The binder covers a mostly helical surface of a thioesterase superfamily protein from Burkholderiales, where charged and nonpolar side chains lie beside a short loop. All structures and binding effects described here come from computation, and none is an experimental finding.

Target sequence: MDHAPFEHRLRVRYHETDQQGIVYHARYLEYLDVAMTEYLRHLGWDYKSLLAEGCDPSLVRTTLQFLRPAGQDDEISVAVWPSQVGNSSFTLCFRVKASSDGEALLSAEIVYVNFDATNRRSRSLPSAVRDRIRLDIPVSPADAQWTAPDRS

The starting binder is an 89-residue miniprotein: GKSLKEEVIEIIKQILEDKEFFEKLKEEDEEAAREFKNELRKMLLMLQKGEIDPKSALEILELLFKRFSKYSAVNEKYEKVKEEIEKLQ

Predicted structure:
């Protein structure tokens, strides 16, 4: 049975847009970072508890596809779901939509690695974190794509 | 006897089969009841398929109860099952 992915909602603010009223591209990375943090909190780990589990995700690869601009005062939602999880890494897919019409604004795929700052290298994900993320990986290949449906 | 995996599966099934619990939770928040049940079903399936570790499943179950702890029905249910969960950790 399909379950809707986690969503984080927000409203675009004036300082987040350029002179034309269009959201700066770099701001999307900030929206996605907050959405990832809220996703993990939804799973049961705030930042402090995640660190206590031995998990400090560090972004190592980002792929963004800008589909349609958003403007000031637009309400947007950021859907978050994992597409894969490995020994020390996991990949989250993101879909940003305008709340007004549900049209896709941006699709993204971000790879995170559990970074051990003390030893300056990656380390294994805690089993509970890995397994909990695995529970959310869609069973359908179409649901796992980070791009909008029907985009080749 | 029973393996840890079998013990965890039984706890999850017991919770899923508790009609009174889900009716109470549904009265508080129907979406919460659906979400809680769906999370348990996913855990059960993955555990049965051997795709998650039983010790992980126990921790994830504890986190699920914590995530929904604002609902009185969930707190009541946790109090009934927490000793069984703790024995297996």
């Amino acid at each position: 049975m399909d379950h809707a992915p986690f969503e984080h909602r927000l409203r675009v603010r004036y300082h987040e847009t350029d002179q034309q009223g269009i959201v700066y591209h770099a701001r999307y990375l900030e929206y996605l970072d907050v959405a990832m943090t809220e996703y993990l909190r939804h799973l049961g780990w705030d930042y402090k508890s995640l660190l206590a589990e031995g998990c400090d995700p560090s972004l190592v690869r980002t792929t963004l596809q800008f589909l349609r601009p958003a403007g000031q005062d637009d309400e947007i939602s950021v859907a978050v779901w994992p597409s894969q999880v490995g020994n020390s890494s996991f990949t989250l897919c993101f879909r940003v939509k305008a709340s007004s019409d549900g049209e896709a604004l941006l699709s993204a795929e971000i790879v995170y690695v559990n970074f051990d700052a003390t030893n300056r290298r990656s380390r294994s994900l805690p089993s509970a974190v890995r397994d909990r993320i695995r529970l959310d990986i869609p069973v359908s290949p179409a649901d796992a794509q980070w791009t909008a449906p029907d985009r080749s | 006897g029973k393996s840890l995996k079998e013990e965890v599966i039984e706890i999850i099934k017991q919770i899923l089969e508790d009609k009174e619990f889900f009716e109470k939770l549904k009265e508080e928040d129907e979406e919460a009841a659906r979400e809680f049940k769906n999370e348990l079903r996913k855990m059960l399936l993955m555990l049965q398929k051997g795709e998650i570790d039983p010790k992980s499943a126990l921790e994830i179950l504890e986190l699920l109860f914590k995530r929904f702890s604002k609902y009185s029905a969930v707190n009541e249910k946790y109090e009934k099952v927490k000793e069984e969960i703790e024995k297996l950790q």

Its third and fourth helices, with the loop between them, meet the target around H42–W45 and S127–D136. Each candidate is compared with the parent, the best design up to that point.

Should K42→D and E59→Q be adopted, the target is predicted to be held far more weakly. In the parent, binder K42 forms a salt bridge with target D136, while binder E59 rests on target A128 near the like-charged E53. The candidate cannot be placed reliably. An aspartate facing D136 may be repelled, but the two changes are not separated.

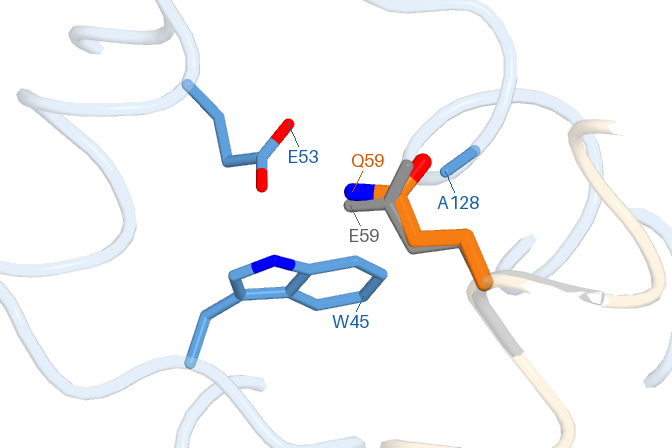
E59→Q near target W45, E53 and A128, overlaid on the parent's pose, with the old side chain gray, the new one orange and target residues blue. The close-ups each come from a single predicted structure, whose polar contacts are dashed; the description keeps to bonds found in a majority of the models.

E39→Q and R67→Q, when placed in the parent, shift predicted binding sharply for the worse. Binder E39 pairs with target R132, and binder R67 lies against target H42, hydrogen-bonding to its side chain and backbone. Glutamine removes both charges, and no dependable binding geometry emerges.

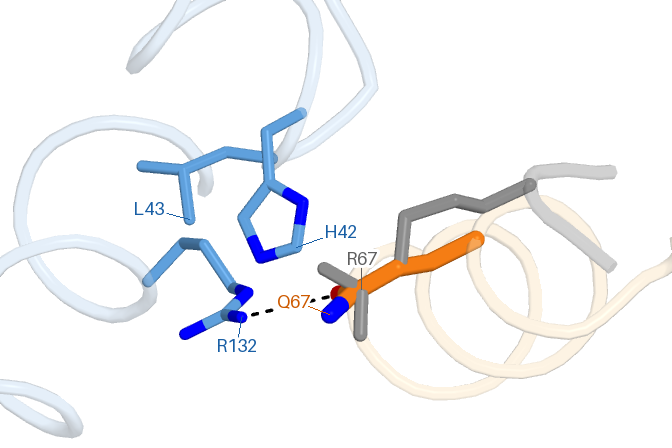
R67→Q with target H42, L43 and R132.

The candidate carrying E35→Y and N38→F is expected to bind less avidly than the parent. The original third-helix residues only graze target H42 and M1, respectively. Y35 now hydrogen-bonds to target R132, F38 leans on target H3, and binder K42 and I60 pick up contacts with target L135. These added contacts do not explain the decline.

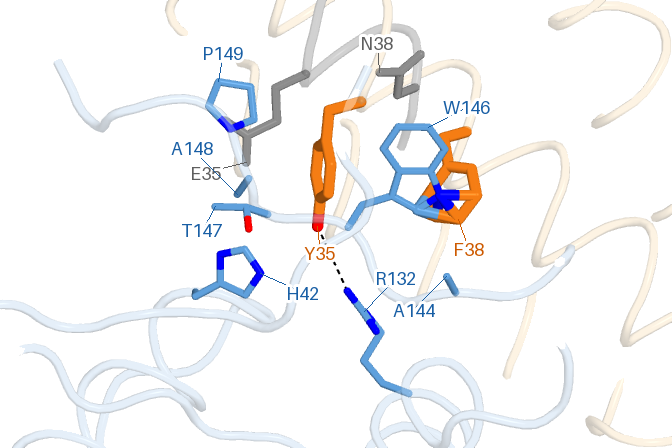
E35→Y and N38→F with target H42, R132, A144 and W146–P149.

With R67→L alone in the binder, predicted affinity falls steeply. Leucine cannot make the arginine's side-chain hydrogen bonds to target H42, and the complex becomes uncertain. This end of the fourth helix appears to need a long hydrogen-bond donor, even with the positive target R132 nearby.

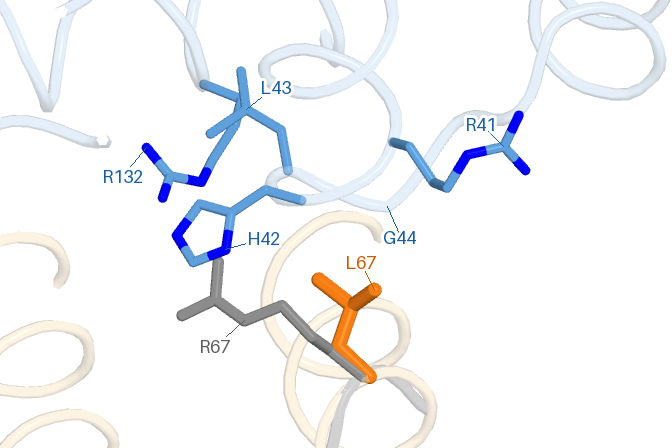
R67→L overlaid on the parent's pose, with target R41–G44 and R132.

I60→V greatly lowers computed affinity. Binder I60, on the fourth helix, sits against target D131 and R132. Valine is only one carbon smaller, yet the candidate has no trustworthy placement, suggesting that the fit depends on isoleucine's reach.

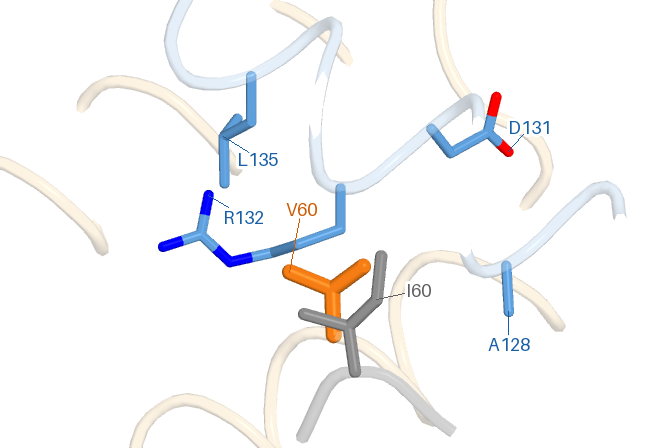
I60→V with target A128, D131, R132 and L135.

If E35→D and E39→H are adopted, the modelled hold on the target is much weaker, and the binding mode is unresolved. Binder E35 has little contact to lose, whereas E39 supplies the salt bridge to target R132. Losing that charge is the likelier cause, though it is not tested alone.

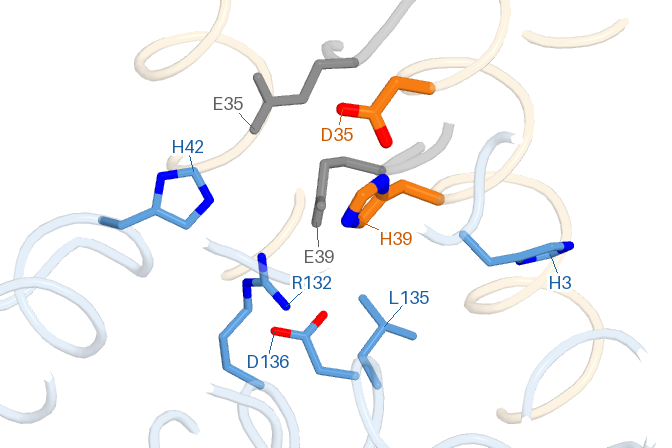
E35→D and E39→H with target H3, H42, R132, L135 and D136.

K42→R and E59→L together shift predicted binding favorably. Where lysine paired with target D136, binder R42 lies along target M1, H3 and L135, hydrogen-bonding to H3 and the L135 backbone. L59 keeps the contact with target A128 without placing a negative charge beside target E53. Binder S56 also engages A128, while R67 loses its bond to the side chain of target H42. Either change could drive the gain, and this candidate becomes the parent.

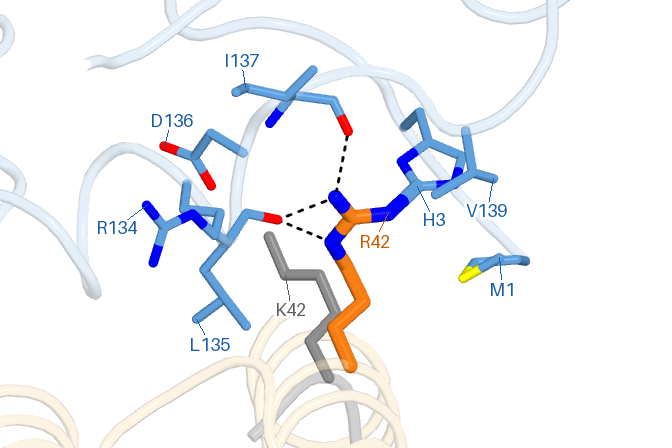
K42→R with target M1, H3, R134–I137 and V139.

The M43→L and R67→Q candidate should, by prediction, bind far less avidly than this parent. Binder M43 only brushes target L135, but R67 still rests on target H42 and bonds to its backbone. No reliable complex results. Given the result with leucine at 67, loss of the arginine is the more plausible cause.

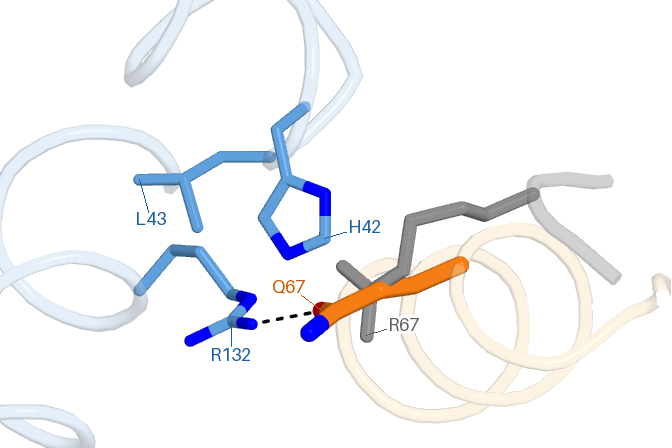
R67→Q with target H42, L43 and R132.

When L59→K enters the binder, computed affinity rises. Like leucine, the lysine lies against target A128, but it also forms a salt bridge with target E53. That pairing probably accounts for the improvement, which comes even though binder S56 no longer rests on A128. K59 is carried forward.

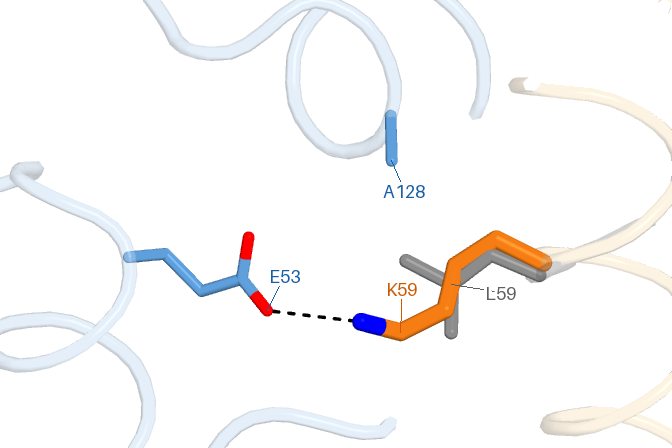
L59→K with target E53 and A128.

R41→K with D53→L raises predicted affinity. Binder position 41 has no persistent target contact with either residue, and loop position 53 keeps its backbone hydrogen bond to target D131. The contacts therefore leave the gain unexplained, although removing a negative charge near D131 may help. Both changes pass into the parent.

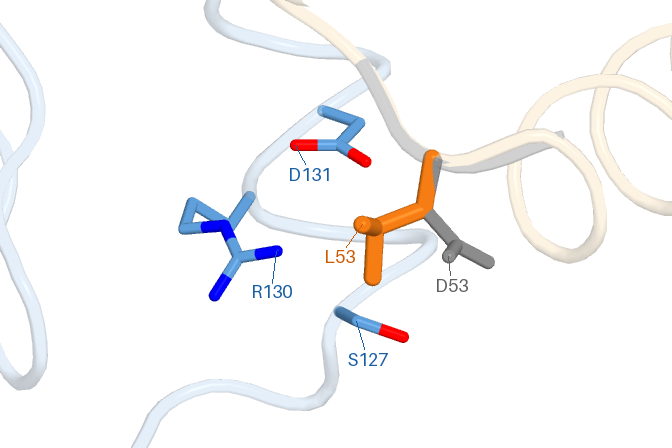
D53→L with target S127, R130 and D131.

Should E51→K and I52→E be adopted, the target is expected to be held much more loosely. In the parent's loop, the E51 backbone hydrogen-bonds to target R134, and I52 nestles against target D131. The candidate's position is uncertain. The changes could bring like charges together at both sites, and either might be responsible.

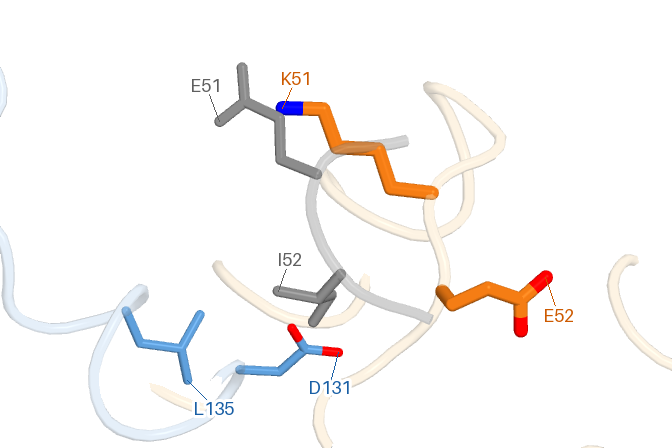
E51→K and I52→E overlaid on the parent's pose, with target D131 and L135.

L53→M and L63→E, placed in the parent, move modelled binding strongly in the unfavorable direction, leaving no credible arrangement of the complex. Binder L53 bonds to target D131 through its backbone, which methionine could also do. Binder L63 covers target G44 and W45, so a charge on that nonpolar patch is the more likely liability.

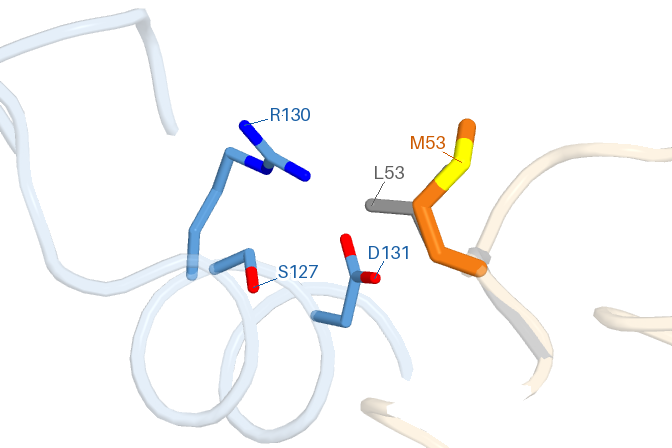
L53→M overlaid on the parent's pose, with target S127, R130 and D131.

The R42→W candidate is predicted to bind less avidly than the parent. In the current parent, binder R42 contacts target H3, bonds to the L135 backbone and forms a salt bridge with D136. Tryptophan keeps the backbone bond and lies against target L135 and V139, while binder I60 also reaches L135. It gives up H3 and D136, however, and the added nonpolar contact apparently does not compensate.

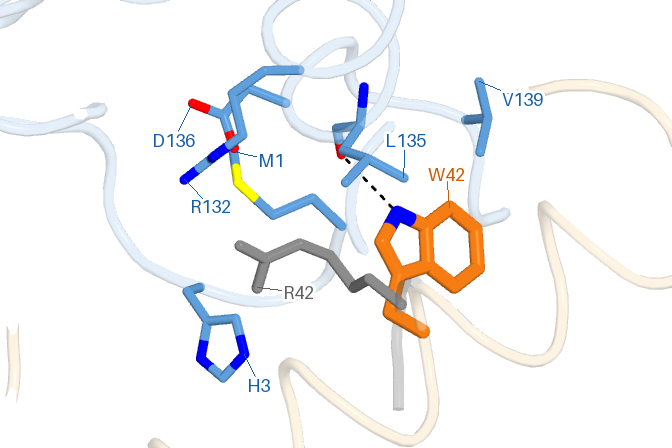
R42→W with target M1, H3, R132, L135, D136 and V139.

With M46→L in the binder, computed affinity roughly holds. Both third-helix side chains fit against target R134 and L135. Binder R42 moves away from target R132 and trades its D136 salt bridge for a bond to the I137 backbone, suggesting that this bridge is replaceable. The parent keeps M46.

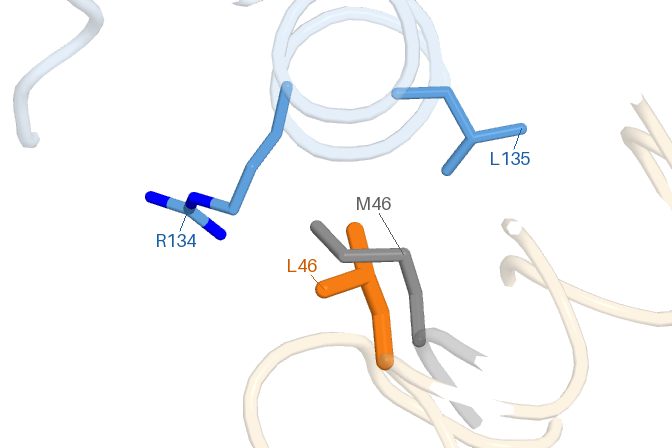
M46→L with target R134 and L135.

E39→Q with L63→W lowers predicted affinity substantially. Binder Q39 loses the salt bridge to target R132 and only skims H3 and L135. W63 leaves the G44–W45 patch for target H42, L43 and R132, bonding to the H42 backbone. Binder R42 shifts from target D136 toward I137 and V139, and K59 loses target A128. Either the missing charge or the bulky ring could underlie this rearrangement.

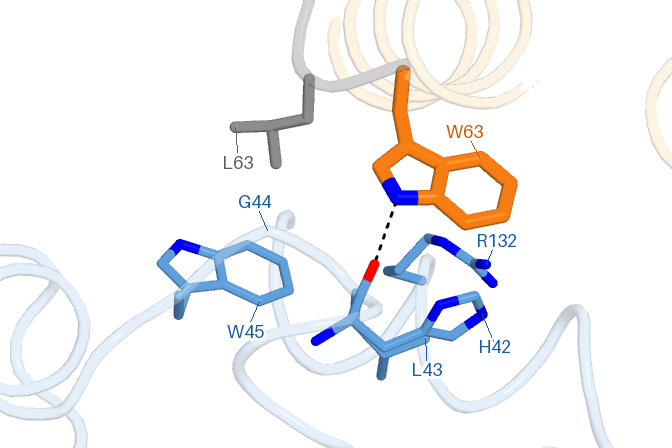
L63→W with target H42–W45 and R132.

If R42→K and M46→L are adopted, the target is predicted to be held about equally tightly. Binder K42 reproduces the arginine's bonds to target H3, the L135 backbone and D136, and L46 retains methionine's contacts with target R134 and L135. Lysine thus seems adequate here, hinting that the earlier gain from K42→R with E59→L owed much to position 59. The parent is retained.

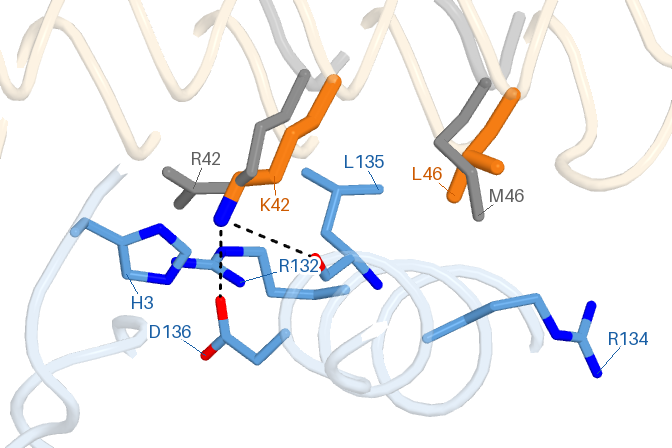
R42→K and M46→L with target H3, R132 and R134–D136.

The best design overall combines R41→K, K42→R, D53→L and E59→K. It is predicted to bind far better than the starting binder, and its interface is modelled with confidence.

Final sequence: GKSLKEEVIEIIKQILEDKEFFEKLKEEDEEAAREFKNELKRMLLMLQKGEILPKSALKILELLFKRFSKYSAVNEKYEKVKEEIEKLQ

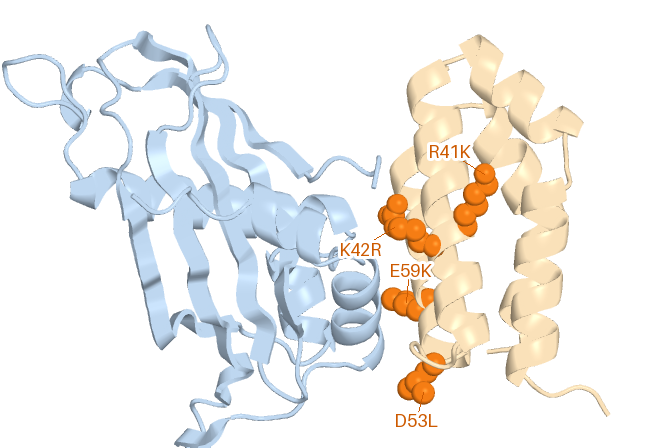
The final complex, with the target pale blue, the binder pale orange and side chains that differ from the start shown as orange spheres.

For this target, the predictions favor a snug central fit surrounded by matched charges. On the binder's fourth helix, they favor isoleucine at 60 against target D131 and R132, arginine at 67 against target H42, and lysine at 59 opposite target E53. Leucine at 63 covers target G44 and W45, and S56, never varied, hydrogen-bonds to target S127 and D131. On the third helix, they favor arginine or lysine at 42, reaching target H3, L135 and D136, and methionine or leucine at 46. Glutamate at 39 pairs with target R132, and every candidate lacking it fares much worse, though always with a second change. The binder's loop does best with E51, I52 and L53, the last introduced alongside K41.

The clearest changes to avoid are shortening I60, making position 67 nonpolar and putting tryptophan at 42. Paired changes also argue against acidic residues at 42, 52 or 63, lysine at 51, and aromatic rings at 35, 38 or 63, even where those rings add contacts.